Designing a nanobody against Lectin A

Lectin A is a sugar-binding protein from the bacterium Photorhabdus laumondii subsp. laumondii. The site considered here is a patch of beta strands and their neighbouring loops.

Target sequence: MSDWSGSVPANAENGKSTGLILKQGDTISVVAHGWVKYGRDNVEWAAPDGPVPNNPQPSSIATLVAKIANKKFAIGNGVLHKTVPVDGELILLFNDVPGTFGDNSGEFQVEVIIESRYSPLK

Starting nanobody: QVQLQESGGGLVQPGGSLRLSCAASGFTFRYYDMSWVRQAPGEGREWVSDIDGGDGSPFYADSVKGRFTIARDNVKNTLYLLMDSLKSDDTAVYYCARAKIPGVAQWRGDADHWGQGTQVTVSS

Predicted complex (target, then binder):
Amino acid sequence: MSDWSGSVPANAENGKSTGLILKQGDTISVVAHGWVKYGRDNVEWAAPDGPVPNNPQPSSIATLVAKIANKKFAIGNGVLHKTVPVDGELILLFNDVPGTFGDNSGEFQVEVIIESRYSPLK
Amino acid sequence: QVQLQESGGGLVQPGGSLRLSCAASGFTFRYYDMSWVRQAPGEGREWVSDIDGGDGSPFYADSVKGRFTIARDNVKNTLYLLMDSLKSDDTAVYYCARAKIPGVAQWRGDADHWGQGTQVTVSS
Repeated sequence: MSDWSGSVPANAENGKSTGLILKQGDTISVVAHGWVKYGRDNVEWAAPDGPVPNNPQPSSIATLVAKIANKKFAIGNGVLHKTVPVDGELILLFNDVPGTFGDNSGEFQVEVIIESRYSPLK
Repeated sequence: QVQLQESGGGLVQPGGSLRLSCAASGFTFRYYDMSWVRQAPGEGREWVSDIDGGDGSPFYADSVKGRFTIARDNVKNTLYLLMDSLKSDDTAVYYCARAKIPGVAQWRGDADHWGQGTQVTVSS
């Protein structure tokens, strides 16, 4: 059972707010799937891991990322048991170049699990 | 080819100070978040500190807050860890690590490249 599930539209420049408030030390897992179209004239395709076909150089552009406290963290097709490094609301974002979101279409389906909450009491 | 070389470790008495350095080459240093991780004998690796590649914002584990300072010099391609008020619990091999992907912050344990480490020993 996920703590949050929903869609992340490729054209949402500010990402998708999940309502999950994370604290440094919390542990989360995320899985994602789907296809989106992006790029000029909406002719490029991406999975959450990034463009299809894959760019030969490592890049976070056109990938699914988490945004927490305005910092971006890689998600792609999924991450398991990741320790949250900063406090903030979890926002999920298709990480396109600013100003290029208007032509994008489609959405990723994403599930988030909070594995544990950090507790300073022990 | 990505290279990270730590230096500045050594033997120090409790309450002492050290400055660790990590010389980076083979990649565009300013694009990547960098971190320090340490490993004490018989223990797993423990995250110490991160520094953002974009705005230089530092982040610290609770165990080192107020005592350690992470810094970077994007002209010299060097990462630093300034350690003050050292305790015996800080004894470990300290590793410099680079994030896997440019433009995103690092999840703990997601480093793509690691240095060889530098030994810090705090004992009287």

None of these nanobodies has been made or tested, so all structures and binding effects are computed predictions. Residues are numbered sequentially along each chain, not by an antibody scheme.

At the start, the nanobody's CDR3 loop lies across the site, with Trp107 against target Ile28, Ala66 and Phe73. In CDR2, Asp52 forms a salt bridge with target Lys71. Each trial mutates the running best nanobody and is compared with it.

What happens when Arg30 goes to Ser and Gln106 to Asp?

Result: a predicted gain, and both mutations are kept. Position 30 has no lasting target contact either way, and position 106 still only grazes target Phe73. Elsewhere, binder Asp33 gains a salt bridge to target Lys71. A less positive nanobody may suit this lysine-rich site, but neither mutation can be credited alone.

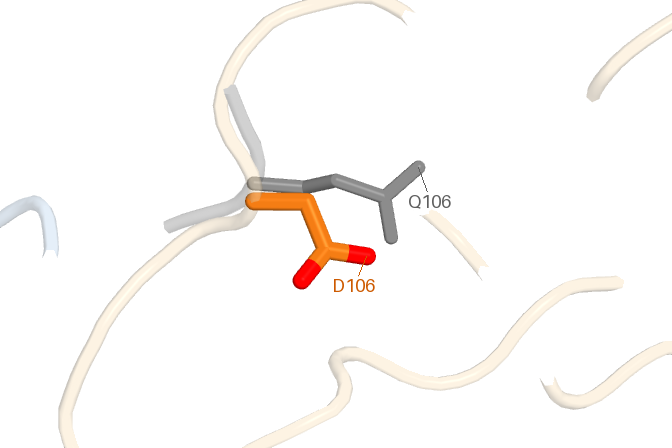
Gln106 to Asp, with the old side chain gray and the new one orange; target residues, blue in close-ups, are too distant to appear here. The close-ups each come from a single predicted structure, whose polar contacts are dashed; a bond that most other predictions lack is treated as absent in the text.

What about Asp52 to Ser with Arg108 to Val?

Result: the modelled interaction gets stronger, and both carry forward. Asp52 by now scarcely reaches target Lys71, whereas Ser52 hydrogen bonds to it. Val108 keeps arginine's contact with target Thr83 and adds Pro85, a natural partner for a nonpolar side chain. Either change could be responsible.

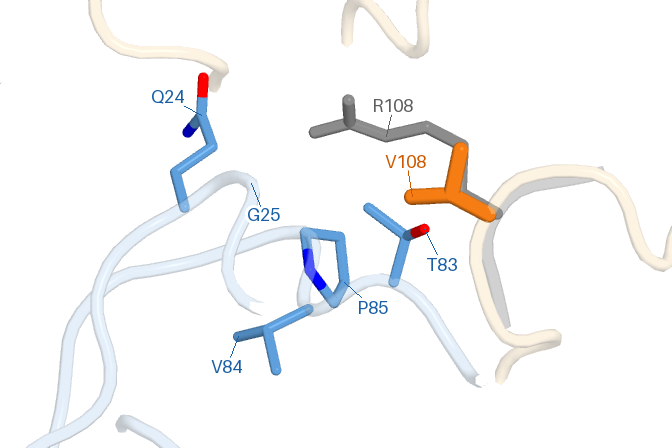
Arg108 to Val, beside target Thr83, Val84 and Pro85.

How do Phe59 to Lys and Asp110 to Trp fare?

Result: a large predicted loss. In the running best, Phe59 rests against target Lys71 and Val86, and Asp110 pairs with target Lys82. The mutant cannot be placed reliably, but putting a positive charge near one lysine and removing the partner of another are both plausible costs.

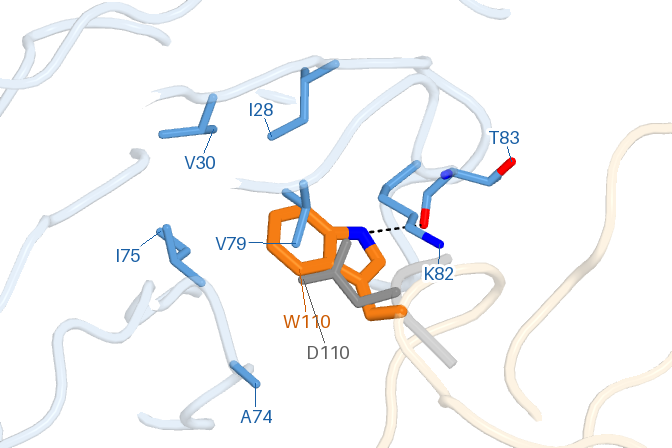
Asp110 to Trp near target Val79, Lys82 and Thr83, with the old binder laid onto the new pose.

What follows from Ser52 to Trp and Ala105 to Trp?

Result: predicted binding is sharply reduced, and no trustworthy complex emerges. Before the change, Ser52 bonds to target Lys71, while Ala105 sits against target Lys71 and Phe73 and makes a backbone hydrogen bond with Lys72. Tryptophan may be too large for either spot.

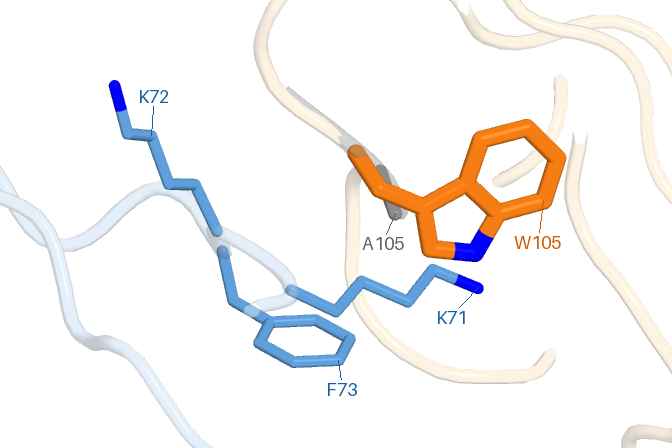
Ala105 to Trp, with target Lys71, Lys72 and Phe73.

What does Val108 to Gly do on its own?

Result: a slight predicted loss. Glycine makes a backbone hydrogen bond with target Thr83 but gives up valine's packing against Thr83 and Pro85. Several binder contacts with target Lys71 also disappear. The new bond apparently does not quite cover these costs.

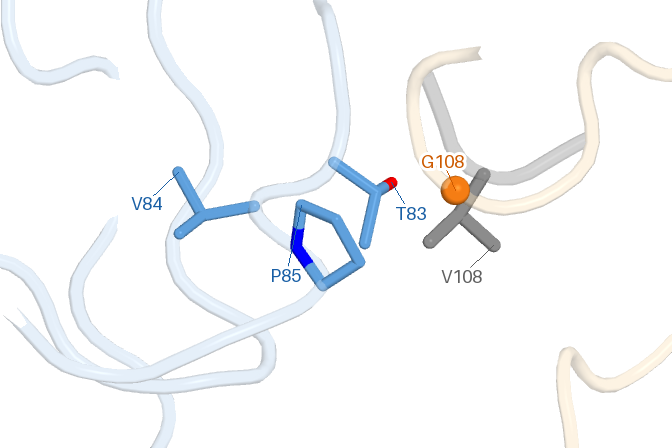
Val108 to Gly, next to target Thr83, Val84 and Pro85.

And Ser52 to Asp together with Val108 to Glu?

Result: the modelled interaction gets slightly weaker. Asp52 loses serine's hydrogen bond to target Lys71 and, despite its charge, forms no steady salt bridge. Glu108 lies against target Thr83 and bonds to it backbone to backbone, but leaves Pro85. Either lost contact could matter.

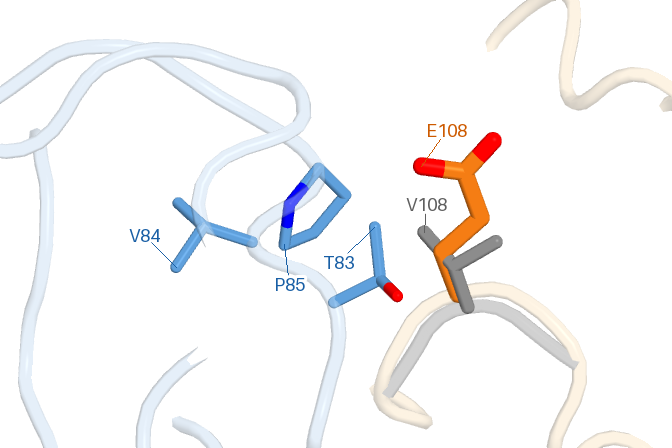
Val108 to Glu, with target Thr83, Val84 and Pro85.

How does Val108 to Tyr compare?

Result: predicted binding is improved, and this becomes the running best. Tyr108 retains the packing against target Thr83 and Pro85, reaches Lys122 and forms the backbone bond with Thr83, although binder Ser52 loses its bond to target Lys71. The glycine and glutamate variants make the same backbone bond without a gain, so the ring's broader packing is the likelier benefit.

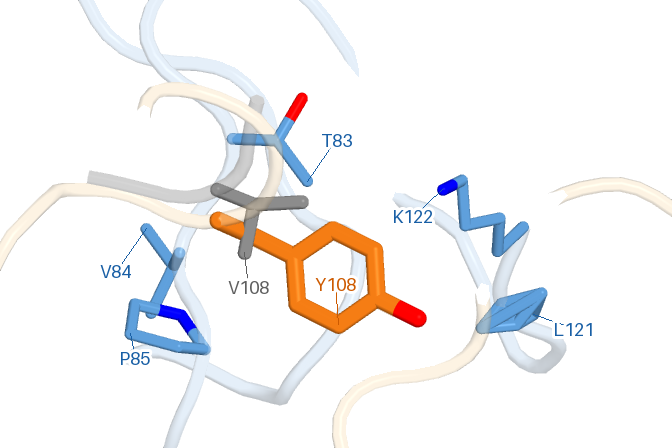
Val108 to Tyr, among target Thr83, Pro85, Leu121 and Lys122.

What comes of Tyr108 to Glu and Gly109 to Asp?

Result: the pair is predicted to diminish binding greatly. Glu108 still touches target Thr83, but the backbone bond and the contacts with target Pro85 and Lys122 are gone. Position 109 makes no stable contact in either form, though replacing a flexible glycine could strain the loop.

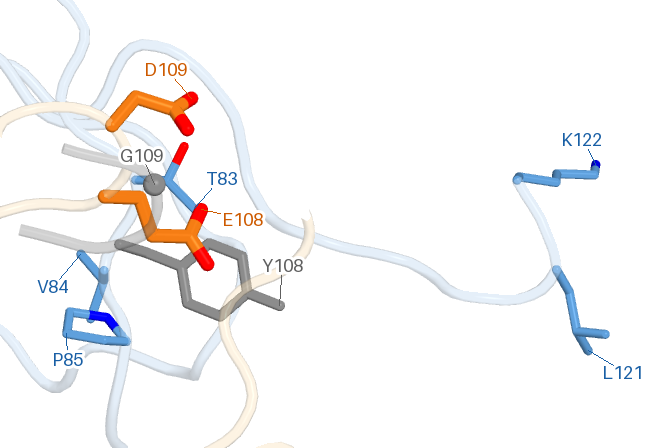
Tyr108 to Glu and Gly109 to Asp, near target Thr83, Pro85 and Lys122.

What if Tyr31 goes to Asn and Tyr108 to Val?

Result: a predicted loss. Position 31 has no steady hold on the target before or after. Val108 keeps target Thr83 and Pro85 as neighbours but loses Lys122 and the backbone bond. Given the earlier direct comparison of valine and tyrosine, position 108 is the probable cause.

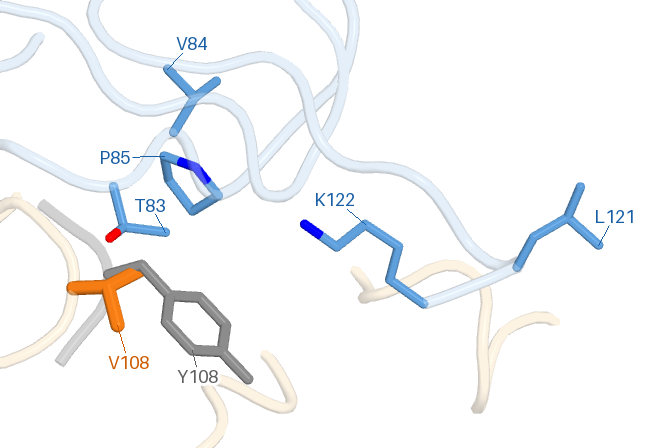
Tyr108 to Val, beside target Thr83, Pro85 and Lys122.

How does the design respond to Ile101 to Leu and Pro102 to Phe?

Result: the modelled interaction gets much weaker. In the running best, Ile101 leans on target Ser59 and Ser60, while Pro102 meets target Pro58 and bonds through its backbone to Ser60. The mutant's placement is uncertain, but exchanging a rigid proline for a bulky aromatic residue may reshape CDR3.

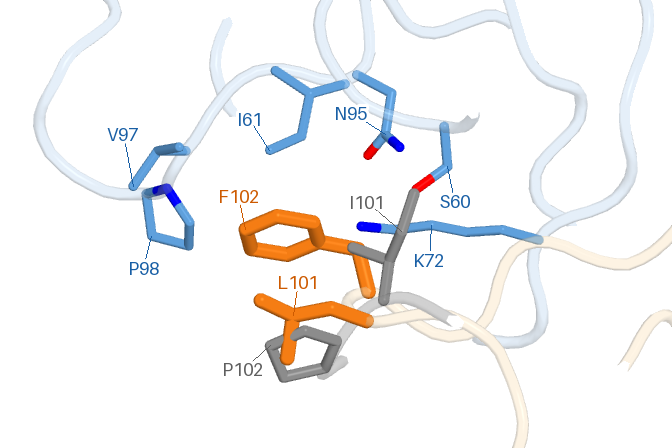
Ile101 to Leu and Pro102 to Phe near target Ser60, Ile61 and Lys72, with the old binder laid onto the new pose.

What about Pro102 to Ser with Gly103 to Thr?

Result: a large predicted loss, with no dependable bound structure. The original Gly103 only brushes target Ser60 and Lys72. Proline restricts a backbone and glycine permits unusual turns, so together they may shape the loop that meets target Pro58 and Ser60.

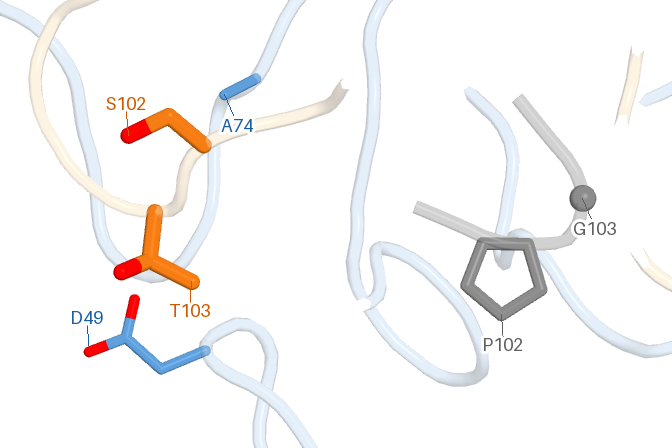
Pro102 to Ser and Gly103 to Thr near target Asp49 and Ala74, with the old binder laid onto the new pose.

What is the effect of Ile51 to Gln?

Result: predicted binding is essentially unchanged, and the mutation is not kept. Neither side chain engages the target consistently. Binder Glu46 gains a salt bridge with target Lys122, and binder Ser52 a hydrogen bond with target Lys71, without an evident net benefit.

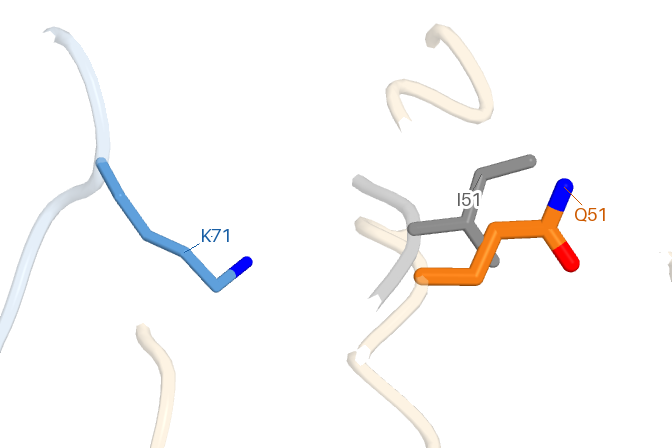
Ile51 to Gln, with target Lys71.

How do Val104 to Phe and Ala105 to Gln play out?

Result: predicted binding is reduced. Phe104 keeps valine's contacts and adds target Val65 and Ala74, while Gln105 adds a hydrogen bond to target Lys71. However, binder Ile101 and Pro102 lose their packing along target Pro58 to Ser60. The larger side chains may gain local contacts by displacing the preceding stretch of CDR3.

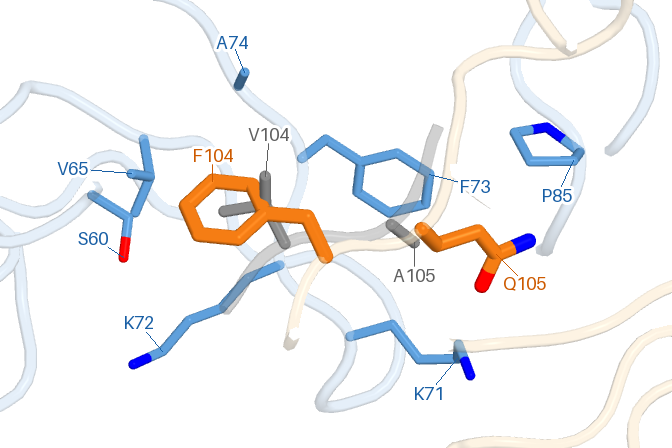
Val104 to Phe and Ala105 to Gln, among target Val65, Lys71, Phe73 and Ala74.

What happens with Asp50 to Glu and Gly103 to Gln?

Result: the modelled interaction gets weaker. Glu50 preserves the salt bridge with target Lys71, and Gln103, like glycine, only skims the surface. Elsewhere, binder Pro102 loses its bond to target Ser60, and binder Val104 and Tyr108 lose contact with target Lys72 and Pro85, respectively. This suggests a shift in CDR3.

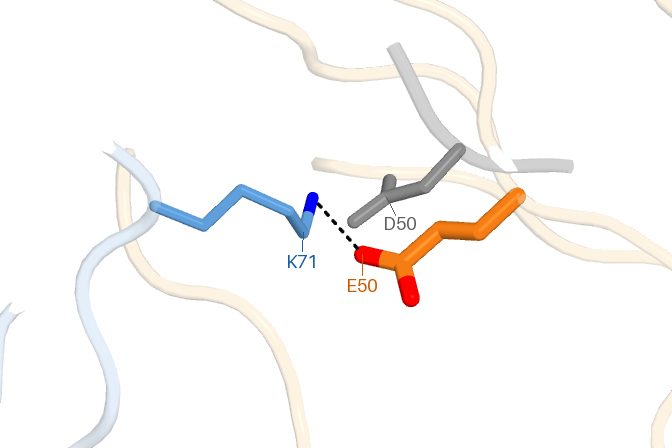
Asp50 to Glu, beside target Lys71.

Where do Ile101 to Asp and Tyr108 to Val lead?

Result: a predicted loss. Asp101 touches target Pro58 and Ser59 and bonds to the Ser59 backbone, but leaves Ser60. Val108 again forfeits target Lys122 and the backbone bond with Thr83. Losing tyrosine could account for the outcome, so aspartate's own effect is unclear.

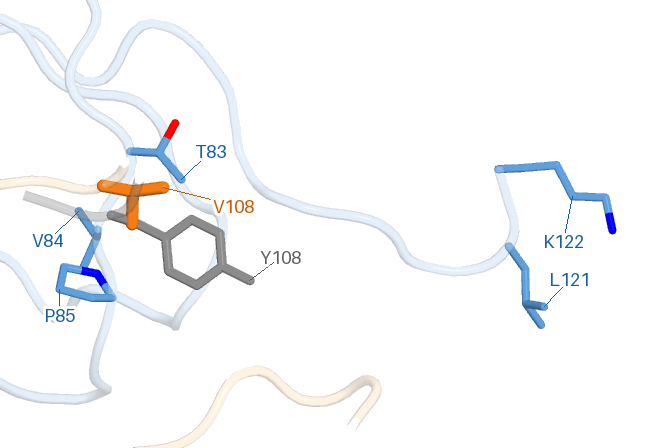
Tyr108 to Val, with target Thr83, Pro85 and Lys122.

What does Asp106 to Leu do?

Result: it is predicted to diminish binding severely. Both side chains make only glancing contact with target Phe73 and Pro85, so direct contacts do not explain it. Binder Lys100 now sits near target Lys82, and some CDR3 packing against target Ser59 and Ser60 is lost. Aspartate may help balance charge or maintain the loop's shape.

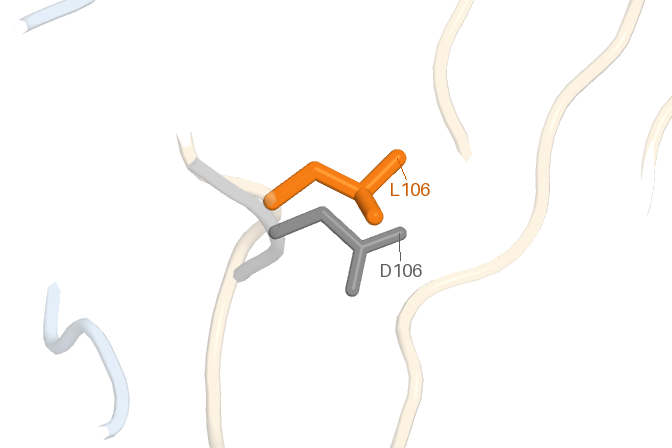
Asp106 to Leu, with no target residue near enough to draw.

The best design overall carries Arg30 to Ser, Asp52 to Ser, Gln106 to Asp and Arg108 to Tyr. Its predicted binding is much improved over the start, with moderate confidence in the modelled interface.

Final nanobody: QVQLQESGGGLVQPGGSLRLSCAASGFTFSYYDMSWVRQAPGEGREWVSDISGGDGSPFYADSVKGRFTIARDNVKNTLYLLMDSLKSDDTAVYYCARAKIPGVADWYGDADHWGQGTQVTVSS

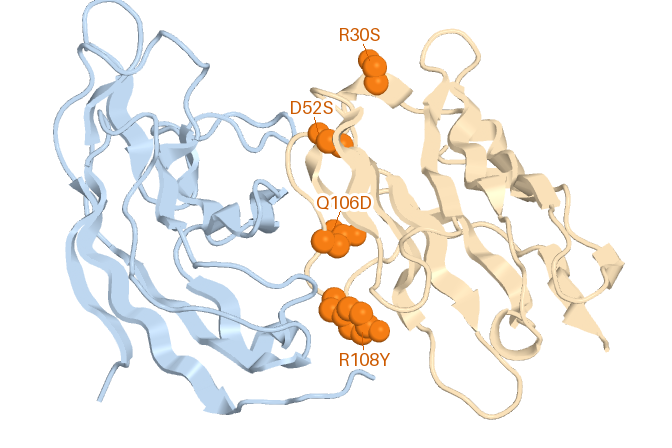
The whole final complex, with the target pale blue, the nanobody pale orange and the side chains that differ from the start as orange spheres.

For this target, the predictions favor a CDR3 that combines nonpolar packing with backbone hydrogen bonds. Binder Trp107, never varied here, lies against target Ile28, Ala66, Ile68 and Phe73. Compact Val104 and Ala105 fit along target Lys71 to Phe73. At binder position 108, tyrosine does best among the residues tried, spanning target Thr83, Pro85 and Lys122.

The predictions also favor acidic partners for the lysines: binder Asp33 and Asp50 for target Lys71, and binder Asp110 for target Lys82. Binder Asp106 is strongly preferred to leucine despite its minimal contact. The paired mutations give less certain guidance, but they argue against bulky residues at binder positions 52, 104 and 105, against positive charge near the target's lysines, and against disturbing the binder's Ile101, Pro102 and Gly103 where they meet target Pro58 to Ser60.